The target is the catalytic subunit of a bacterial molybdopterin synthase.

Target sequence: MTDLNALVAKIKKETDPDKVGMIVCHNGVVRGTTRAGEKAEFLEIDADWNAWREIIAEMRQAPGISAVEAHLFTGRRQVGDDVMLVAVAGDIRENVFPVFETTVNRLKKEAVRKKEGLSPVR

Starting minibinder sequence: DVVLLKLHRAKLKDKKTGNMLTFPVRLFQDKKTGDPTIRALLFEGANLKKKLKVKPSSLKEGIAIFKRFVEASKDVDALFKVWDEVEAAEKARQ

Predicted structure:
């Protein structure tokens, strides 16, 4: 089972503890309403895997970063299900927070494809 | 599939801004076709400011471009000059 605990455990196992002062995590889930306030029942999730891998490889090169780990749950996802997990490890907040934010934003914008299944009756 | 053949990573101080620049450059080769690719990144602090993808016509050309970046990475002005030259050449090739 892939969850944030698994990503964090992998990071701690594989990185140099002398270089890691923090790990920041994102746990994206399916929300029951859209940004427009519509009731959503599910998301259909797919990815451009080349873009996904390229973004992660690029963000790993940022200064002060020891790890960038991410997982995407593809296919049909129900309300409350996980969609995307991201964990970024590095030395200090000034290096880690911008990389974390940029990584999440780039993955969502450039690699993840979503289709919402809306309830037509409210 | 690609293989990482060469990696160079420089840290430079931009005297104009006082900010640290981080310049990783990587040379890859496609395992199936043998085609080389260079990927260069420039971070100002934690912000990714520039990136460049180069598809040299041969591995020999790829190694030569990589070496130009390595030598230029000793100085900010030299780095930006080589970056602009390589970028222009790649744009013309396309």
């Amino acid at each position: 089972m892939t969850d944030l605990n698994a990503l964090v455990a992998k990071i701690k196992k594989e990185t140099d503890p002398d270089k890691v002062g923090m790990i920041v995590c994102h746990n994206g889930v399916v929300r029951g309403t859209t940004r427009a306030g519509e009731k959503a029942e599910f998301l259909e999730i797919d990815a451009d895997w080349n873009a996904w891998r390229e973004i992660i490889a690029e963000m790993r090169q940022a200064p002060g970063i020891s790890a960038v780990e991410a997982h995407l749950f593809t296919g049909r996802r129900q309300v409350g299900d996980d969609v995307m997990l991201v964990a970024v490890a590095g030395d200090i907040r000034e290096n880690v927070f911008p990389v974390f934010e940029t990584t999440v934003n780039r993955l969502k914008k450039e690699a993840v494809r979503k289709k919402e299944g809306l309830s037509p009756v409210r | 599939d690609v293989v990482l053949l060469k990696l160079h990573r420089a840290k430079l101080k931009d005297k104009k801004t006082g900010n640290m620049l981080t310049f990783p450059v990587r040379l890859f080769q496609d395992k199936k076709t043998g085609d080389p690719t260079i990927r260069a990144l420039l971070f100002e602090g934690a912000n990714l400011k520039k990136k460049l993808k180069v598809k040299p016509s041969s591995l020999k050309e790829g190694i030569a471009i990589f070496k130009r970046f390595v030598e230029a990475s000793k100085d900010v002005d030299a780095l930006f000059k080589v970056w602009d030259e390589v970028e222009a050449a790649e744009k013309a090739r396309q």

Every structure here, and every gain, loss or lack of change in binding, is computed rather than measured.

## Mutant 1: F43Y

In the F43Y mutant, binding is predicted to be much weaker than in the parent sequence, the best design so far. F43, on the binder's third strand, rests against target residues Q61, A62 and P63, whereas the mutant has no reliable pose. Tyrosine adds only a hydroxyl, which suggests that this site has little tolerance for extra length or polarity.

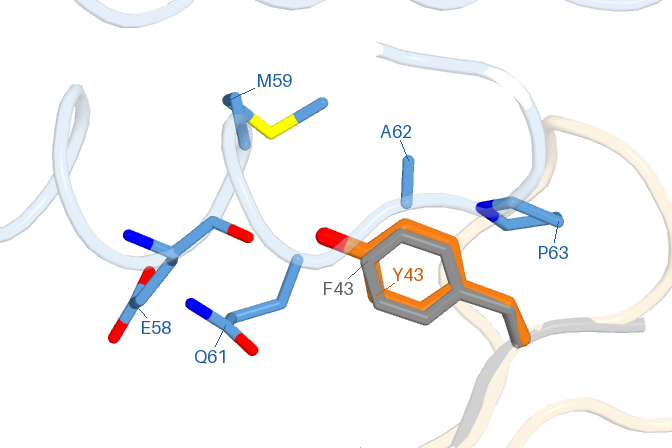
F43Y overlaid on the parent pose near target E58, M59 and Q61 to P63, with the old side chain gray, the new one orange and target residues blue. Only one of the repeated predictions is pictured each time, with dashes for its possible hydrogen bonds; some don't hold up in repeat predictions, and the text doesn't count them.

## Mutant 2: T22V and A46H

In this model, T22V and A46H leave the binder worse at binding. On the second strand, V22 touches target P63 as T22 did. The loop residue H46 keeps alanine's contacts with target N95 and P98 and adds a hydrogen bond to the backbone of E94. The contacts do not explain the loss, but an added hydrogen bond evidently guarantees no gain.

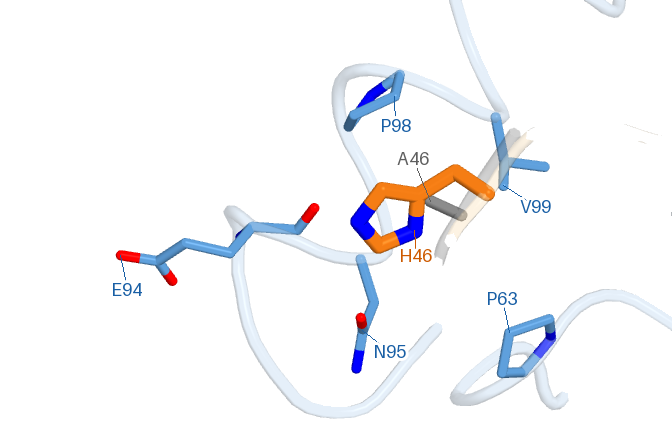
A46H near target P63, E94, N95, P98 and V99.

## Mutant 3: R9P and L41Y

With R9P and L41Y, the binder is expected to bind less tightly. R9, on the first strand, donates a hydrogen bond to the backbone of target Q61, which proline cannot do. Y41, on the third strand, lies against target E58 and Q61 as leucine did, but the pose shifts. New contacts, including a hydrogen bond from binder R26 to Q61, apparently fail to compensate.

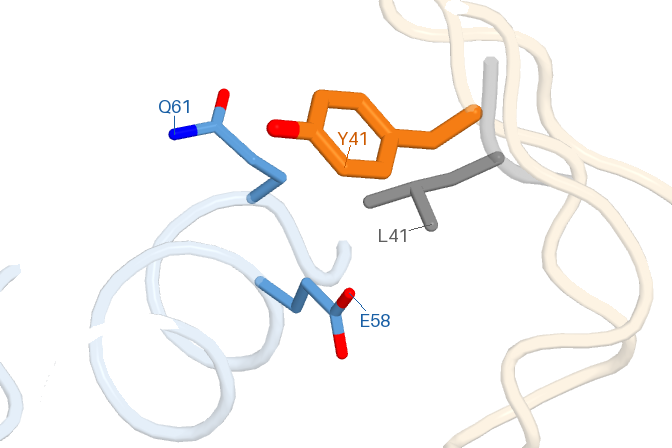
L41Y beside target E58 and Q61.

## Mutant 4: R9D and P24K

The computed effect of R9D with P24K is strongly detrimental, and no dependable pose emerges. Both parent residues meet target Q61, R9 by hydrogen bonding and P24 by packing from the second strand. Aspartate cannot replace arginine as a donor, and lysine puts a flexible, charged chain in place of a compact ring. Either could be responsible.

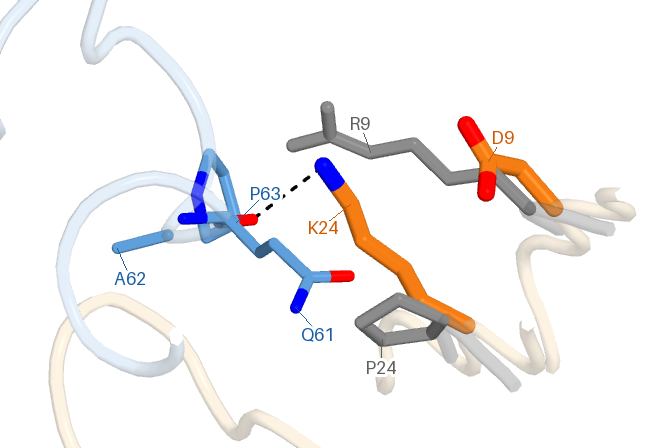
R9D and P24K near target Q61, A62 and P63.

## Mutant 5: L41F and A46L

Predicted binding deteriorates sharply with L41F and A46L. In the parent sequence, L41 lies against target E58 and Q61, and A46 against N95 and P98. Both mutations add bulk, so crowding may be why the mutant cannot be placed with confidence.

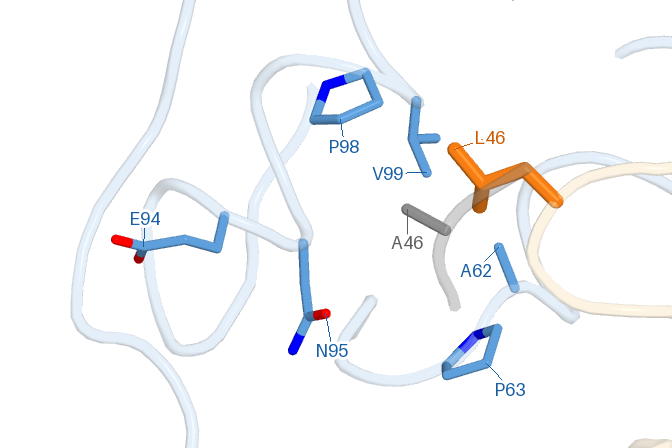
A46L near target A62, P63, E94, N95, P98 and V99.

## Mutant 6: A40L and L41S

Following A40L and L41S, the modelled complex shows improved binding. S41 gives up leucine's contact with target Q61 but hydrogen-bonds to E58, which L40 only grazes. Binder R26 now packs against E58 and forms a salt bridge with E54, while R9 settles against Q61, although K51 loses its salt bridge to E58. A smaller residue at 41 may let the sheet sit more snugly, but the effects of the two mutations cannot be separated. This mutant becomes the parent sequence.

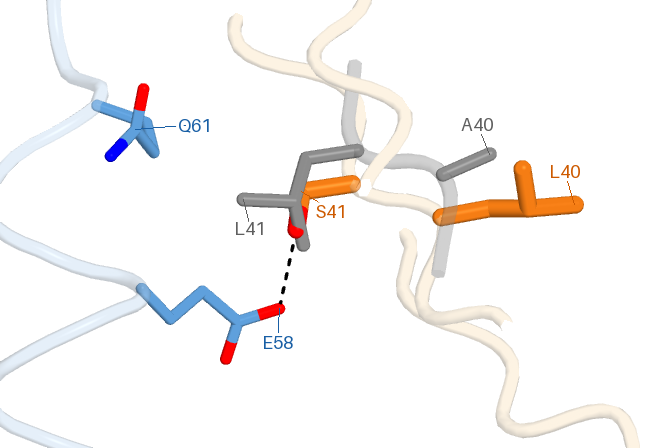
A40L and L41S beside target E58 and Q61.

## Mutant 7: R26K and R39K

In the mutant carrying R26K and R39K, predicted binding is far weaker than in the parent sequence, with no credible pose. On neighbouring strands, R26 forms salt bridges with target E54 and E58, and R39 with E54. Lysine keeps the charge but lacks arginine's reach and flat hydrogen-bonding group, so positive charge alone seems insufficient at one or both positions.

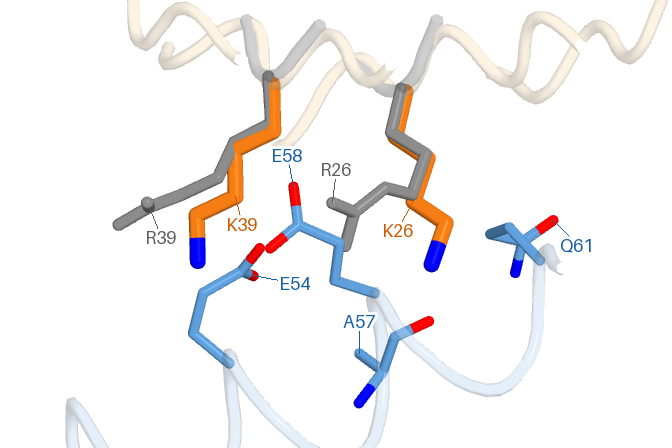
R26K and R39K overlaid on the parent pose near target E54, A57, E58 and Q61.

## Mutant 8: R26I and F43R

In this model, R26I and F43R leave the binder much worse at binding, and its placement is uncertain. Isoleucine cannot make R26's salt bridges to target E54 and E58, while arginine brings a charge to the largely nonpolar site at A62 and P63. Given the result for F43Y, the loss of phenylalanine could be explanation enough.

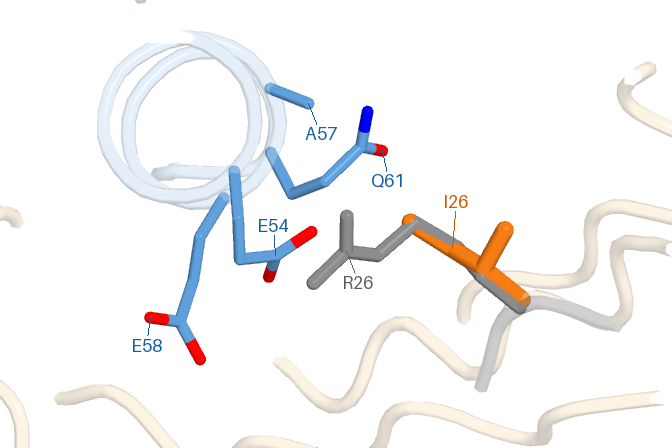
R26I overlaid on the parent pose near target E54, A57, E58 and Q61.

## Mutant 9: G45K and E85K

With G45K and E85K, the binder is expected to bind much more tightly. Loop position 45 only brushes target P63 before and after, and position 85, on the second helix, has no lasting target contact. Binder R9 gains a hydrogen bond to the backbone of target A62, but direct contacts hardly explain so large a gain. Added positive charge may suit the glutamate-rich target surface, or the loop may be better ordered without glycine. Both mutations enter the parent sequence.

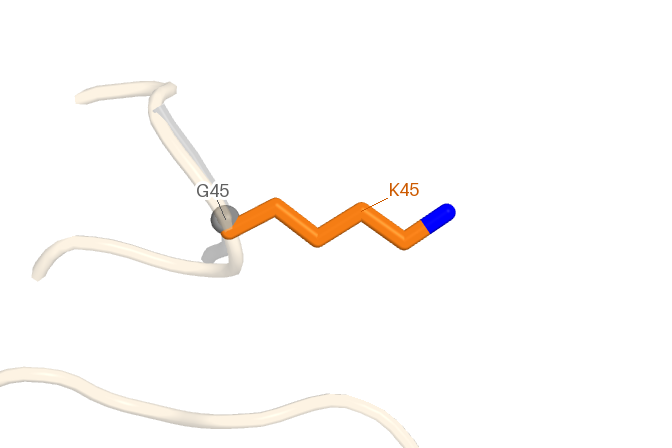
G45K, with no target residue close enough to be drawn.

## Mutant 10: R26E and A46S

R26E with A46S is computed to be highly detrimental, leaving no trustworthy pose. R26 pairs with target E54 and lies against E58, so a glutamate here would face like charges. Serine also adds a polar group where A46 meets target N95 and P98. Repulsion is a plausible cause, though neither mutation is isolated.

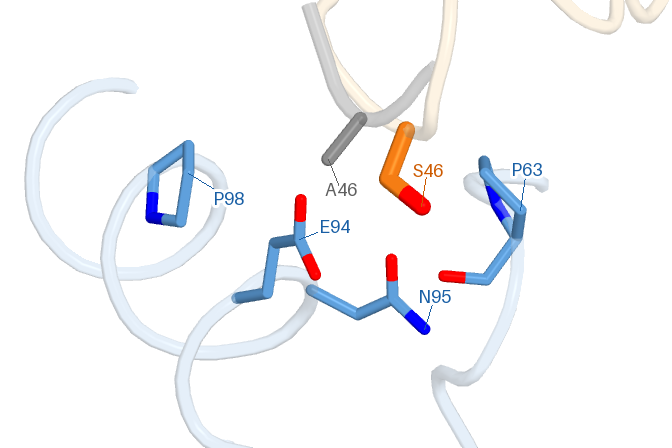
A46S overlaid on the parent pose near target P63, E94, N95 and P98.

## Mutant 11: R39I and N47L

Predicted binding falls steeply with R39I and N47L. I39 scarcely reaches target E54, with which arginine made a salt bridge, and binder R26 loses its own bridge to E54. Position 47, on the fourth strand, only skims target P98 either way. Binder K51 and K53 pick up salt bridges to E58 and E54 respectively, but these appear to be poor substitutes.

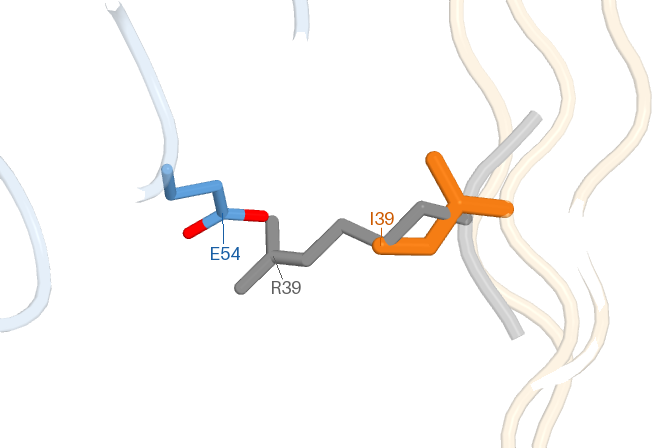
R39I beside target E54.

## Mutant 12: R26L

Following R26L, the modelled complex shows improved binding. Leucine gives up the salt bridge to target E54 and lies against A57 and E58. Binder F28 gains contacts with E54 and A57, and V2 with N50, while R9 loses its hydrogen bond to A62 and F43 its contact with Q61. Nonpolar packing along the target helix seems to be worth more here than the charge pair. R26L joins the parent sequence.

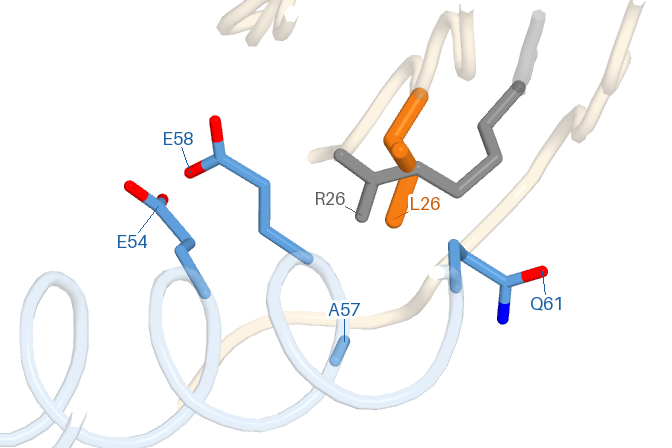
R26L near target E54, A57, E58 and Q61.

## Mutant 13: D1E and F43M

In the mutant with D1E and F43M, binding is predicted to be far weaker, and no pose is convincing. The binder's terminal D1 forms a salt bridge with target R53 and a backbone hydrogen bond to N50, while F43 now sits against M59, A62 and P63. Glutamate keeps the charge but lengthens the side chain. Methionine stays nonpolar but lacks the rigid ring that this site may need.

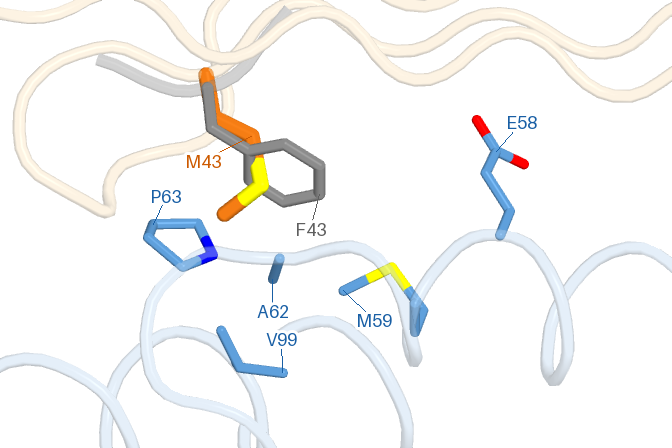
F43M overlaid on the parent pose near target E58, M59, A62, P63 and V99.

## Mutant 14: T22A and L26N

In this model, T22A and L26N make the binder worse at binding. A22 still touches target P63, but N26 loses leucine's packing against A57 and makes only glancing contact with E58 and Q61. Binder R9 trades packing against Q61 for a hydrogen bond to it. Lost nonpolar contact at 26 is the likelier cause, though T22A may contribute.

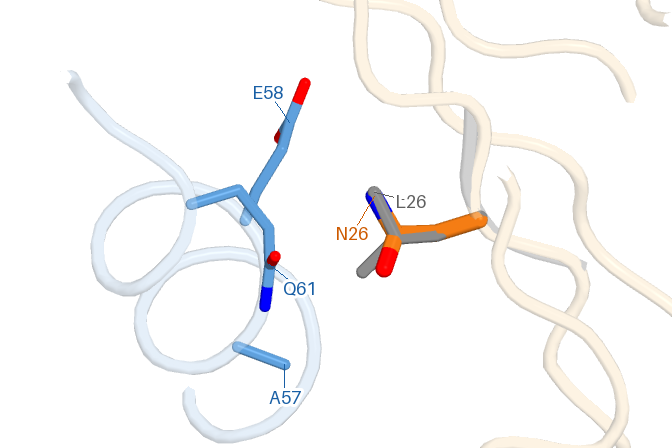
L26N near target A57, E58 and Q61.

## Mutant 15: S41A and A89E

With S41A and A89E, the binder is expected to bind about as tightly as before. A41 still rests against target E58 and hydrogen-bonds to it through the backbone, although binder R39 loses its salt bridge to E58. Position 89, on the second helix, stays clear of the target. Small size may therefore matter more at 41 than the hydroxyl does. The parent sequence is kept.

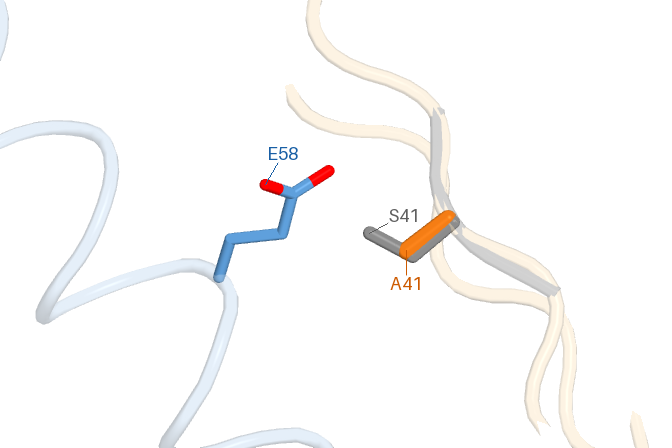
S41A beside target E58.

## Mutant 16: L7A and R39Q

The computed effect of L7A with R39Q is detrimental. On the first strand, A7 loses leucine's contact with target Q61. R39 forms salt bridges with target E54, E58 and E110, despite lying near the like-charged R106, whereas neutral Q39 offers hydrogen bonds to E54 and E58. Binder K51 also loses its bridge to E110. Both the lost packing and the lost charge could matter.

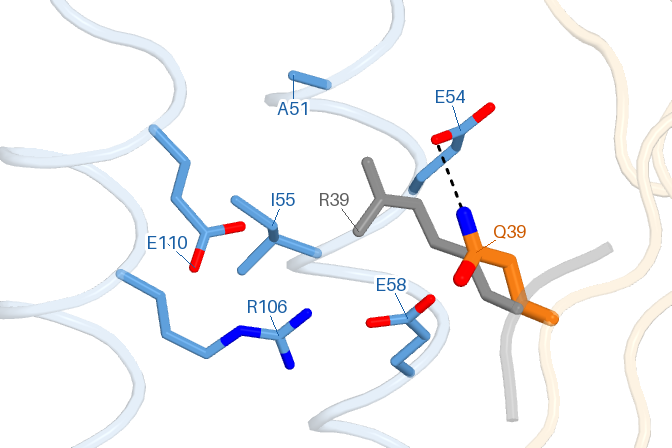
R39Q near target A51, E54, I55, E58, R106 and E110.

## Mutant 17: F43L and L48F

Predicted binding declines severely with F43L and L48F, and the mutant has no well-defined pose. Leucine may underfill the site that F43 occupies against target M59, A62 and P63. On the fourth strand, phenylalanine may crowd target T102 and R106, where L48 fits. Swapping the residues preserves composition, so shape appears to count.

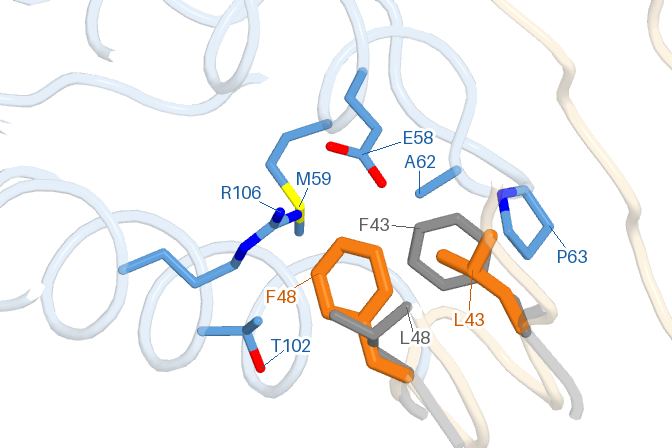
F43L and L48F overlaid on the parent pose near target E58, M59, A62, P63, T102 and R106.

## Mutant 18: R9M and L40V

Following R9M and L40V, the modelled complex shows greatly impaired binding and no reliable pose. R9 lies along target Q61 and hydrogen-bonds to its backbone, and methionine could mimic only the packing. L40 has just a marginal contact with target E58, which points toward R9M, although valine could alter the binder's own fold.

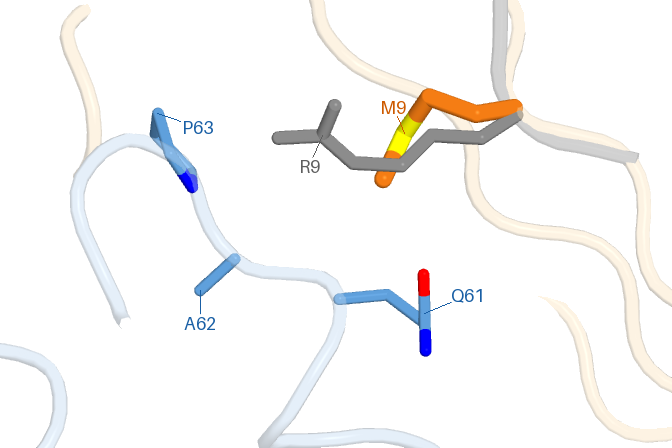
R9M overlaid on the parent pose near target Q61, A62 and P63.

## Mutant 19: A46L

In the A46L mutant, predicted binding is much weaker than in the parent sequence. Leucine touches target E94 and N95 instead of N95 and P98. Binder F43 loses contact with target M59, and L48 with T102 and R106. The larger side chain probably props the loop away from the target, and may also have contributed to the loss in mutant 5.

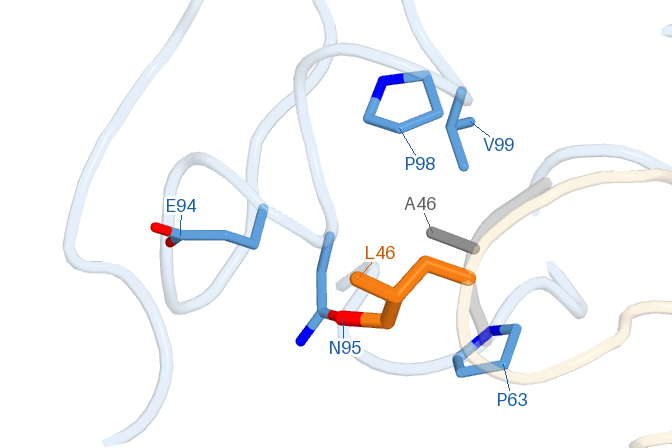
A46L near target P63, E94, N95, P98 and V99.

## The resulting design

The best design is mutant 12, which carries R26L, A40L, L41S, G45K and E85K. It has a confidently modelled interface and is predicted to bind far better than the starting sequence.

Final sequence: DVVLLKLHRAKLKDKKTGNMLTFPVLLFQDKKTGDPTIRLSLFEKANLKKKLKVKPSSLKEGIAIFKRFVEASKDVDALFKVWDKVEAAEKARQ

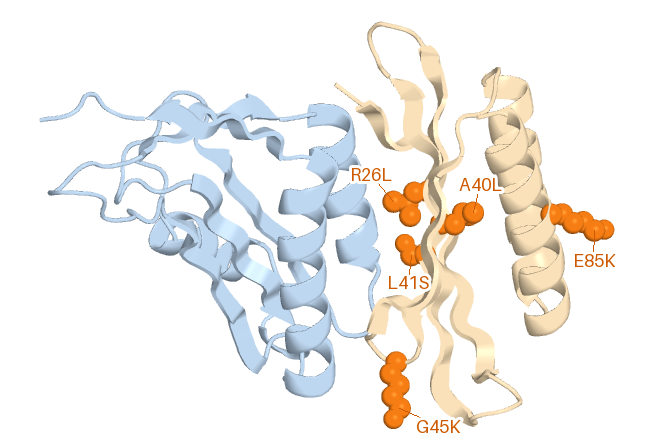
The final complex, with the target pale blue, the binder pale orange and side chains that differ from the start as orange spheres.

## What the target asks of a binder

The predictions favor a sheet laid along the target helix from N50 to Q61, with binder F43 against M59, A62 and P63, and A46 against N95 and P98. Every mutant altering either position fares worse, and F43Y and A46L each do so alone. L48 extends this packing to target T102 and R106.

Along the helix, the predictions favor leucine at binder position 26 against target A57 and E58, and serine or alanine at 41. They also favor arginine at 9 for the backbone of target Q61, and at 39 for E54, E58 and E110, although this evidence comes from paired mutations. Lysines at 45 and 85 help as a pair, for reasons the contacts leave unclear.

The changes to avoid, on these predictions, are replacing F43, enlarging A46, putting an aromatic ring at 41, and removing R9 or R39. Even conservative substitutions can be costly, and extra hydrogen bonds or salt bridges do not reliably make up for a poorer fit.